# Fitting a nanobody to ribosomal protein uL29

A phenylalanine on a helix, surrounded by leucines, a methionine and positively charged side chains, marks this site on the bacterial large ribosomal subunit protein uL29.

Target sequence: MASKLKLQEIREKTVEELKEQVLNFKKELFSFRMKHNKMNQLEDTSQIRETKRKIAQIKTIIREQELKANKEVKNA

Starting nanobody (VHH): QVQLQESGGGLVQPGGSLRLSCAASGSIDDILGMGWYRQPPGKQREWVATINFLGSLYYADSVKGRFAISRDNAKNTVYLQMNDLKPEDTAVYYCNAITLYGQSWGQGTQVTVSS

Folding the sequences together gives this model.
């Protein structure tokens, strides 16, 4: 069973670390969809669904952290 | 949603060349890869070539060395250069896009290799 992202761990990471995770999950998603098409196999659609959810969650956190960073720079 | 429009198919003699084009529009930022499949007469659709969002290239063994996939990011267009064409390459060629949310397919373009 693919594990879900833990919100606490995601919020502790830097924007650059989170962007790297998005890149890695996109590579995984590409591979899952490619294997399904190329091999004409039924892939476990939960892996595709979970990977999509992880990407969406991390992108949201990146946007939140970038907004906070911009606000703090202005006040400094 | 991503829309795909193929072009460049036609009739060619064995040993000839064709270049297929596939222009993507719509939610193009969601694209993880684009590629080509083909359906020969009376056979199931089979994979031909793919280029992913990082620029990595993938080919079916049957076309390695003869076909080349490339991308023009400014035009959101993927090309399939098909050289040394053989009668076995006769098929309807379909453009495919792998996206964050699913896949998109073009309508297909006919390639016929016949003497």

Every structure here, and every gain, loss or tie, is a computational estimate rather than a measurement. Numbering runs sequentially along each chain, not by an antibody scheme.

At the start, the target's F30 meets the binder's L32 (CDR1), T50, N52 and Y58 (CDR2), and I98 (CDR3). Each round mutates the incumbent, the best binder so far.

## Round 1

Would N52F/L54D compromise the binder's hold? Yes, it is predicted to. In CDR2, N52 rests on the target's F30 and L54 on its K27, but the variant has no reliable pose. A bulky ring may crowd F30, or aspartate may forfeit nonpolar contact with the lysine's stem; the pair cannot separate these possibilities.

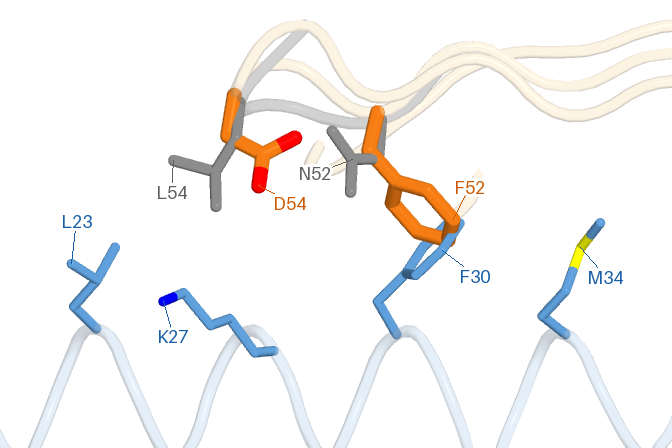
N52F/L54D overlaid on the incumbent's pose near target K27 and F30, with old side chains gray, new ones orange and target residues blue. These views use one predicted model apiece and draw its polar contacts as dashes; the text follows the consensus of the predictions, so the two can differ.

## Round 2

Would G33Y/I98M hurt how the binder sticks? Yes, the prediction is weaker binding. G33 in CDR1 grazes the target's F30, while I98 in CDR3 lies against its F30, R33 and M34. With a ring replacing glycine and a flexible chain replacing a branched one, no dependable pose emerges. Either mutation could be responsible.

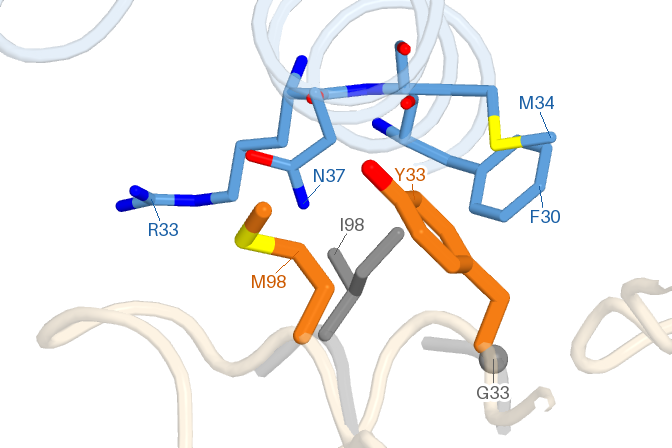
G33Y/I98M overlaid on the incumbent's pose near target F30, R33 and M34.

## Round 3

Does F53Y/G102N strengthen binding? No, predicted binding weakens. F53 in CDR2 covers the target's L23, K26 and K27, whereas tyrosine keeps only L23. Position 102 in CDR3 just brushes the target's R33 before and after. The added hydroxyl may suit this patch poorly, though its effect is not isolated.

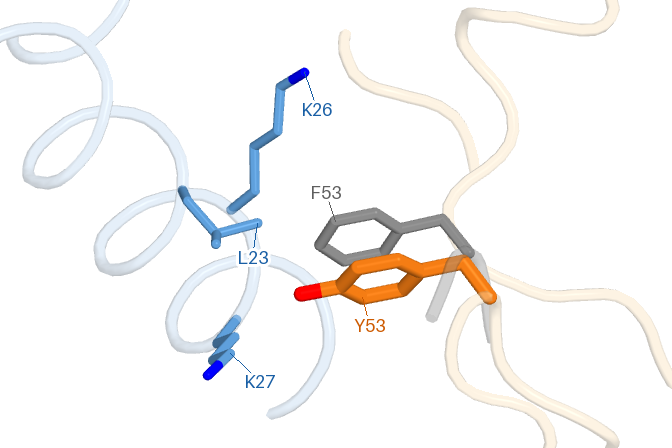
F53Y beside target L23, K26 and K27.

## Round 4

If the incumbent acquires L57I, which way does binding move? Probably nowhere. Neither side chain at this CDR2 position keeps steady contact with the target, which likely explains the tie. The starting design remains the incumbent.

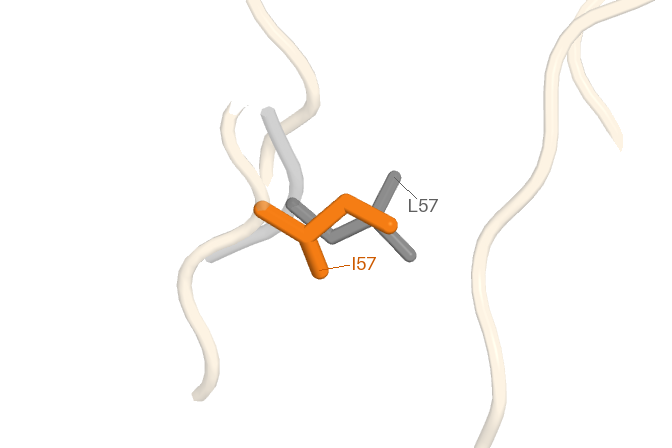
L57I, with no target residue close enough to draw.

## Round 5

After L54I/Y58N, how well does the binder bind? Probably better than before, and both CDR2 mutations carry forward. Isoleucine keeps leucine's contact with the target's K27, while asparagine gives up tyrosine's contact with F30. Elsewhere, the binder's L100 reaches the target's I55. A small shift in seating might explain the gain, but neither mutation can claim it alone.

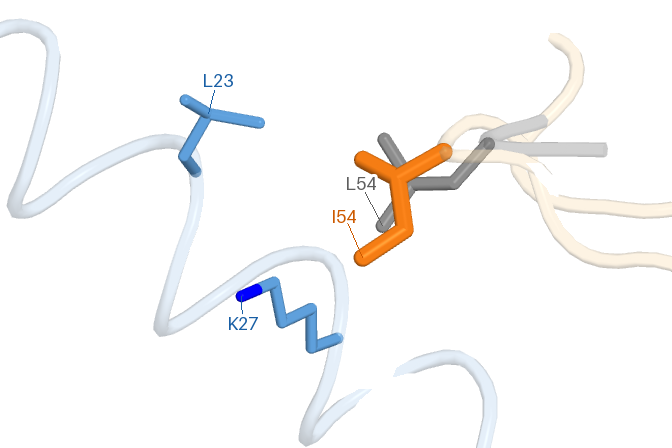
L54I beside target L23 and K27.

## Round 6

Does F53L improve or worsen binding? Neither; it is predicted to be neutral and is not kept. Leucine covers the target's L23, K26 and K27 as phenylalanine does, suggesting that a ring is unnecessary. The binder's I54 gains contact with L23, while its framework Y37 stops packing against the target's N37 and its L100 leaves I55.

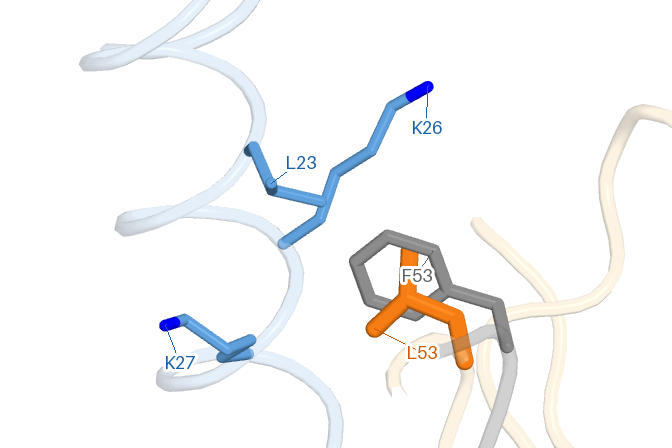
F53L beside target L23, K26 and K27.

## Round 7

Is G33L likely to compromise the hold? Yes, severely, by the prediction. Glycine only skims the target's F30, and with leucine the binder has no credible pose. This lone mutation suggests that there is little room here, or that CDR1 needs glycine's backbone freedom.

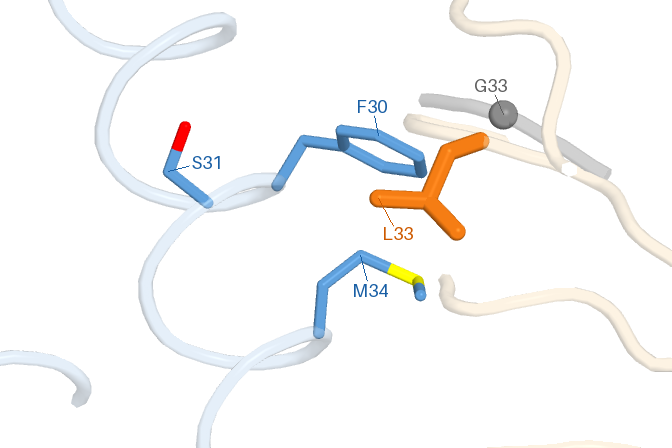
G33L overlaid on the incumbent's pose near target F30, S31 and M34.

## Round 8

Would N52M/Q103L hurt binding? Yes, it is predicted to hurt badly. The binder's N52 lies against the target's F30, and Q103 in CDR3 hydrogen-bonds to the target's N37. Leucine's side chain cannot make that bond, and methionine may be too long. With no reliable pose, the cause stays open.

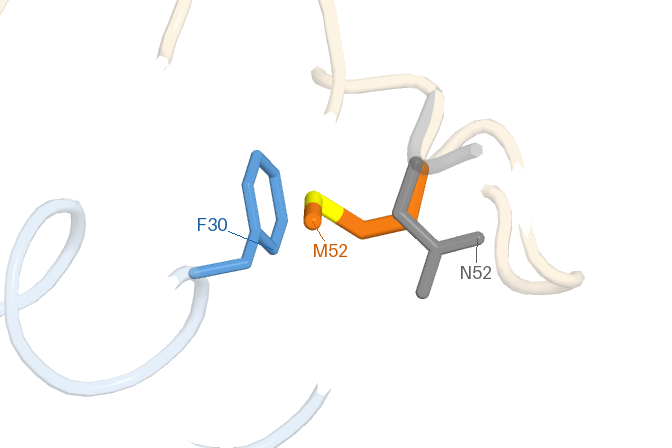
N52M overlaid on the incumbent's pose near target F30.

## Round 9

Does N52I/I98Y strengthen binding? No, computed binding is far weaker. Both original residues press on the target's F30, and I98 also meets R33 and M34. The variant finds no convincing placement. Added branching and bulk may overfill the space around F30, though either mutation might suffice.

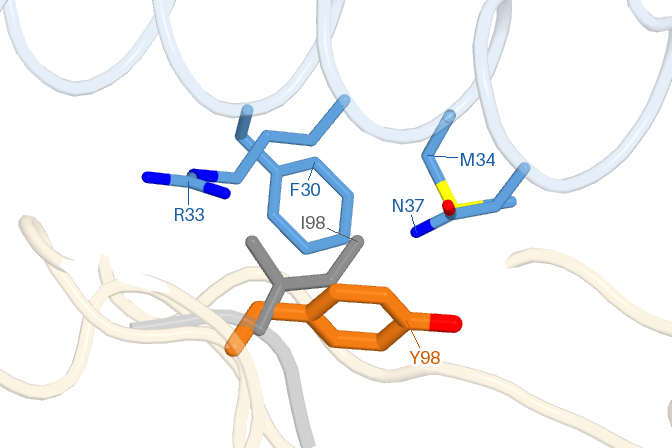
I98Y near target F30, R33, M34 and N37.

## Round 10

With L32F/L100I, which way does binding move? Sharply downward, most likely. The binder's L32 sits on the target's K26, L29 and F30. Its L100 meets K26 and I55, and hydrogen-bonds through its backbone to R33. Both replacements are nonpolar, yet no trustworthy pose remains, so shape probably matters at one or both positions.

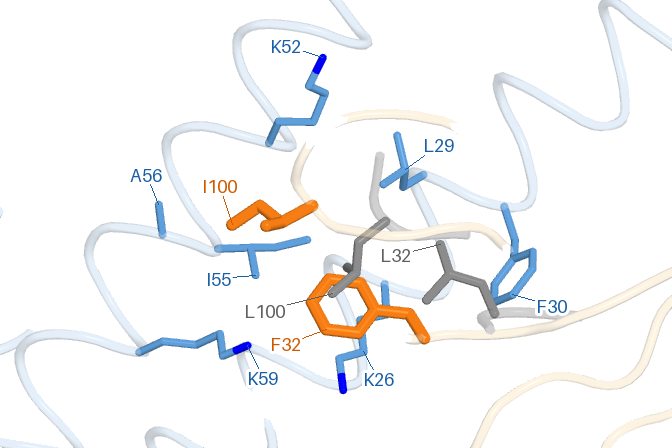
L32F/L100I near target K26, L29, F30 and I55.

## Round 11

After T99D, how well does the binder bind? Probably about as well, so the incumbent stays. Aspartate in CDR3 only brushes the target's L29 and R33, forming no salt bridge, and the backbone hydrogen bonds from binder positions 99 and 100 to R33 disappear. The contacts do not explain why this costs so little.

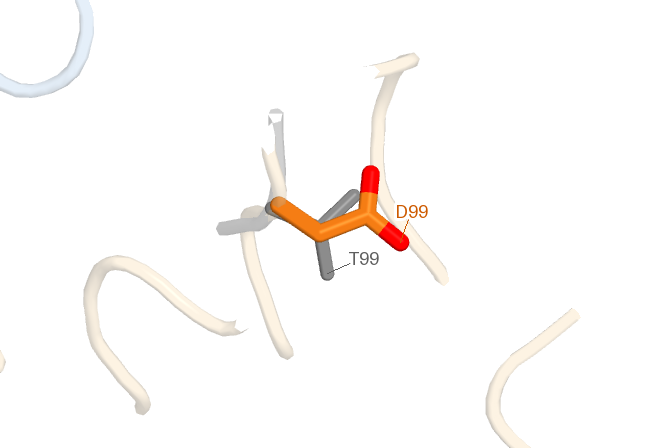
T99D, with no target residue close enough to draw.

## Round 12

Does I98R improve or worsen binding? It greatly worsens predicted binding. Isoleucine nestles among the target's F30, R33 and M34, while arginine leaves no reliable pose. A long, positive side chain plausibly fits badly in a largely nonpolar spot beside another arginine.

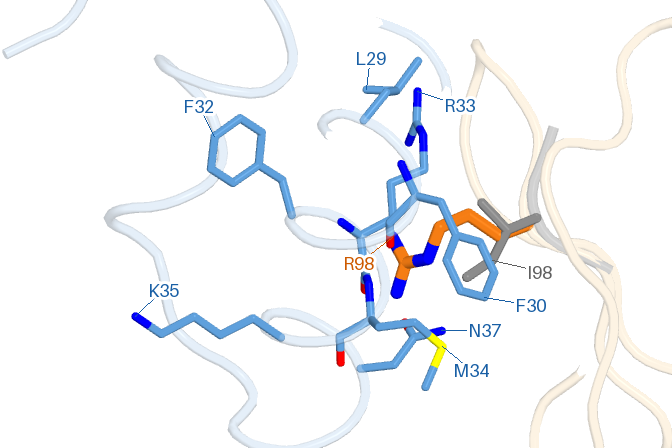
I98R overlaid on the incumbent's pose near target F30, R33 and M34.

## Round 13

Would F53I/Y101F compromise the hold? Unlikely; the predicted hold is about the same, and neither mutation is kept. Isoleucine retains the target's L23 but loses K26 and K27, while the binder's I54 picks up L23. In CDR3, position 101 still grazes the target's R33 but no longer K52. Tyrosine at 53 sheds the same lysine contacts in round 3, so their loss alone may not explain that decline.

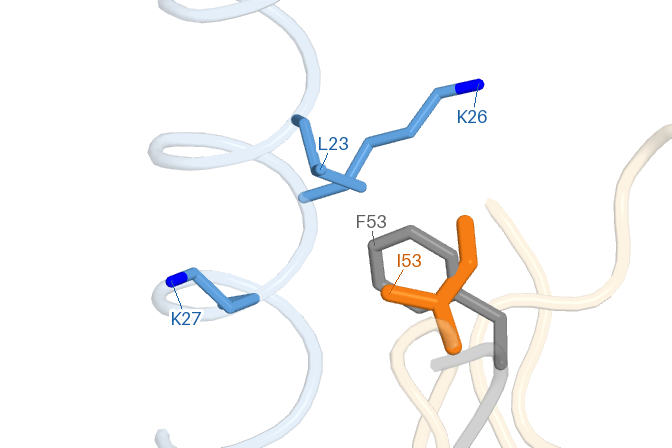
F53I beside target L23, K26 and K27.

## Round 14

Would L100Y hurt binding? No, it is predicted to help, and the variant becomes the incumbent. Tyrosine gives up the target's K26, keeps I55 and the backbone hydrogen bond to R33, and adds packing against L29 and K52. It also hydrogen-bonds to the backbone of K52. The longer ring with its polar tip seems to tie two helical stretches of the target to CDR3.

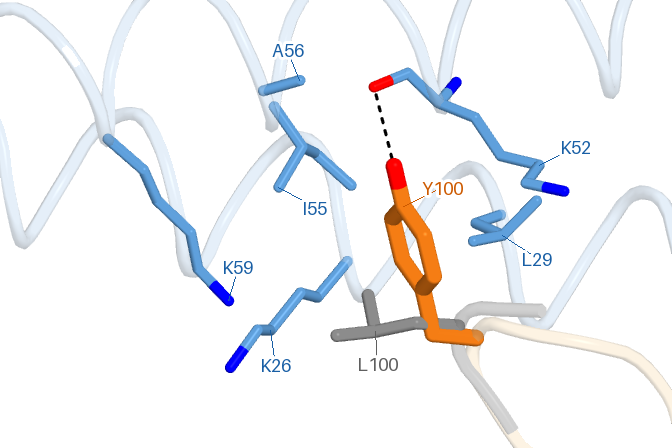
L100Y near target L29, K52 and I55.

## Round 15

Does L32D strengthen binding? No, predicted binding falls steeply. Aspartate forms a salt bridge with the target's K26 but surrenders leucine's packing against K26, L29 and F30. The binder's Y100 also loses L29. An exposed charge pair apparently cannot repay the loss of this nonpolar cluster.

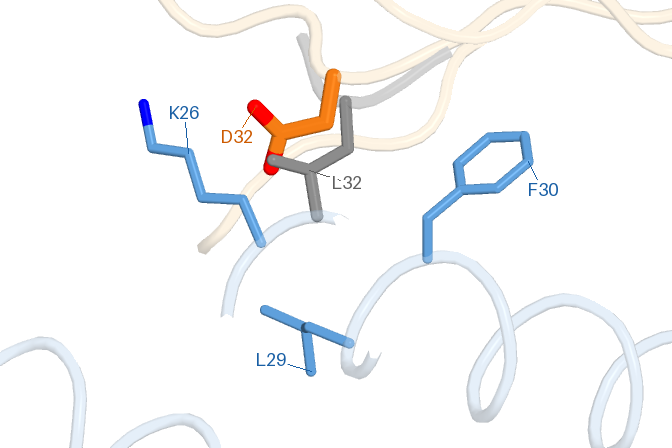
L32D beside target K26, L29 and F30.

## Round 16

If the incumbent acquires G33I/F53I, where does binding go? Far down, most likely. The binder's G33 skims the target's F30 and its F53 covers L23, K26 and K27, but the variant has no dependable pose. Rounds 7 and 13 make G33I the likelier cause, without isolating it.

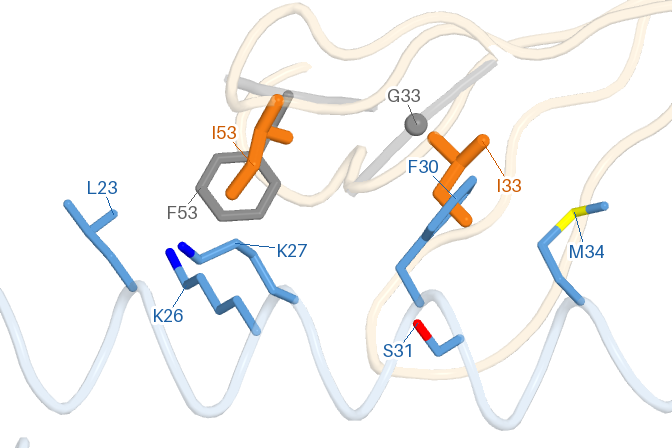
G33I/F53I overlaid on the incumbent's pose near target L23, K27 and F30.

## Round 17

After F53K/Y100G, how well does the binder bind? Probably far less well. Glycine removes the ring lying on the target's L29, K52 and I55, while lysine brings positive charge to the patch containing its K26 and K27. Either could account for the lack of a credible pose.

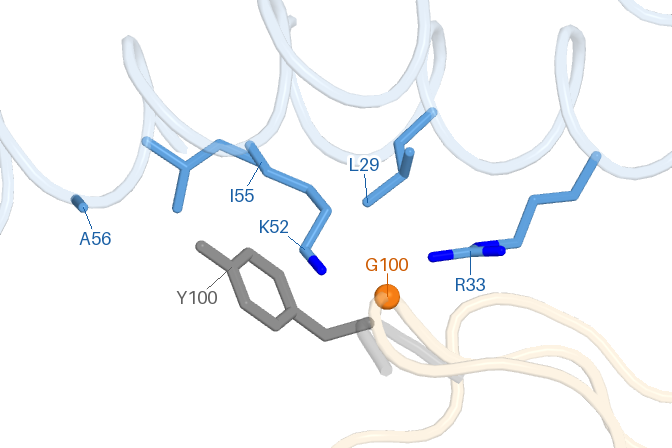
Y100G overlaid on the incumbent's pose near target L29, K52 and I55.

## Round 18

Does N52H improve or worsen binding? It worsens it in the prediction. Histidine keeps the target's F30 and adds K27, but the binder's neighboring F53 loses L23, K26 and K27. The larger residue appears to displace its neighbor, consistent with the decline of every variant that replaces N52.

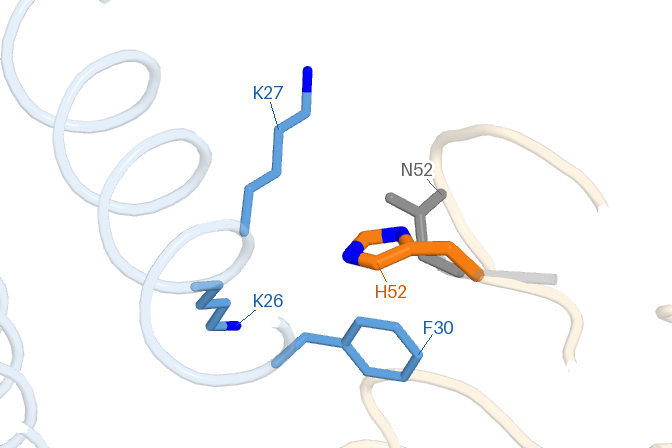
N52H beside target K26, K27 and F30.

## Round 19

Would F53L/N96I compromise the hold? Unlikely; the predicted hold tightens, and both mutations are kept. Leucine preserves contact with the target's L23, K26 and K27, and the binder's I54 gains L23. Position 96 in CDR3 only grazes the target's N37 before and after, while the binder's Y37 loses its hydrogen bond to that residue. F53L alone is neutral in round 6, which hints at N96I, but the background differs and the contacts offer no clear explanation.

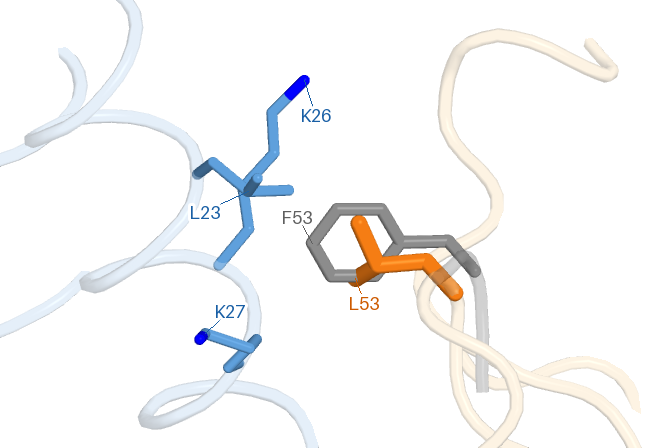
F53L beside target L23, K26 and K27.

## What this target wants

The best design carries F53L/L54I/Y58N/N96I/L100Y. It is predicted to bind far better than the start, with moderate confidence in the modelled interface.

Final sequence: QVQLQESGGGLVQPGGSLRLSCAASGSIDDILGMGWYRQPPGKQREWVATINLIGSLNYADSVKGRFAISRDNAKNTVYLQMNDLKPEDTAVYYCIAITYYGQSWGQGTQVTVSS

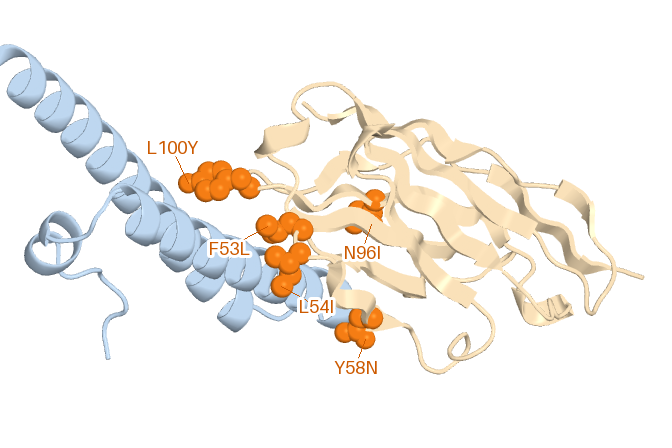
The final complex, with the target pale blue, the binder pale orange and side chains that differ from the start as orange spheres.

The predictions favor a close fit around the target's F30: leucine at binder position 32, isoleucine at 98, asparagine at 52 and glycine at 33. The binder's T50 and framework Y37 and W47, never mutated here, cover the target's nearby M34.

On one flank, the predictions favor nonpolar side chains at binder positions 53 and 54, against the target's L23 and lysine stems, with no need for a ring. They also favor tyrosine at 100, reaching the target's L29, K52 and I55. Hydrogen bonds from the CDR3 backbone to the target's R33 and from Q103 to its N37 complete the interface, although those to R33 can be lost with little predicted cost.

The modelled results argue against adding bulk at binder positions 33 and 52, or charge at 32 and 98. Although this site is rich in positive residues, a salt bridge appears a poor trade for well-fitted nonpolar packing.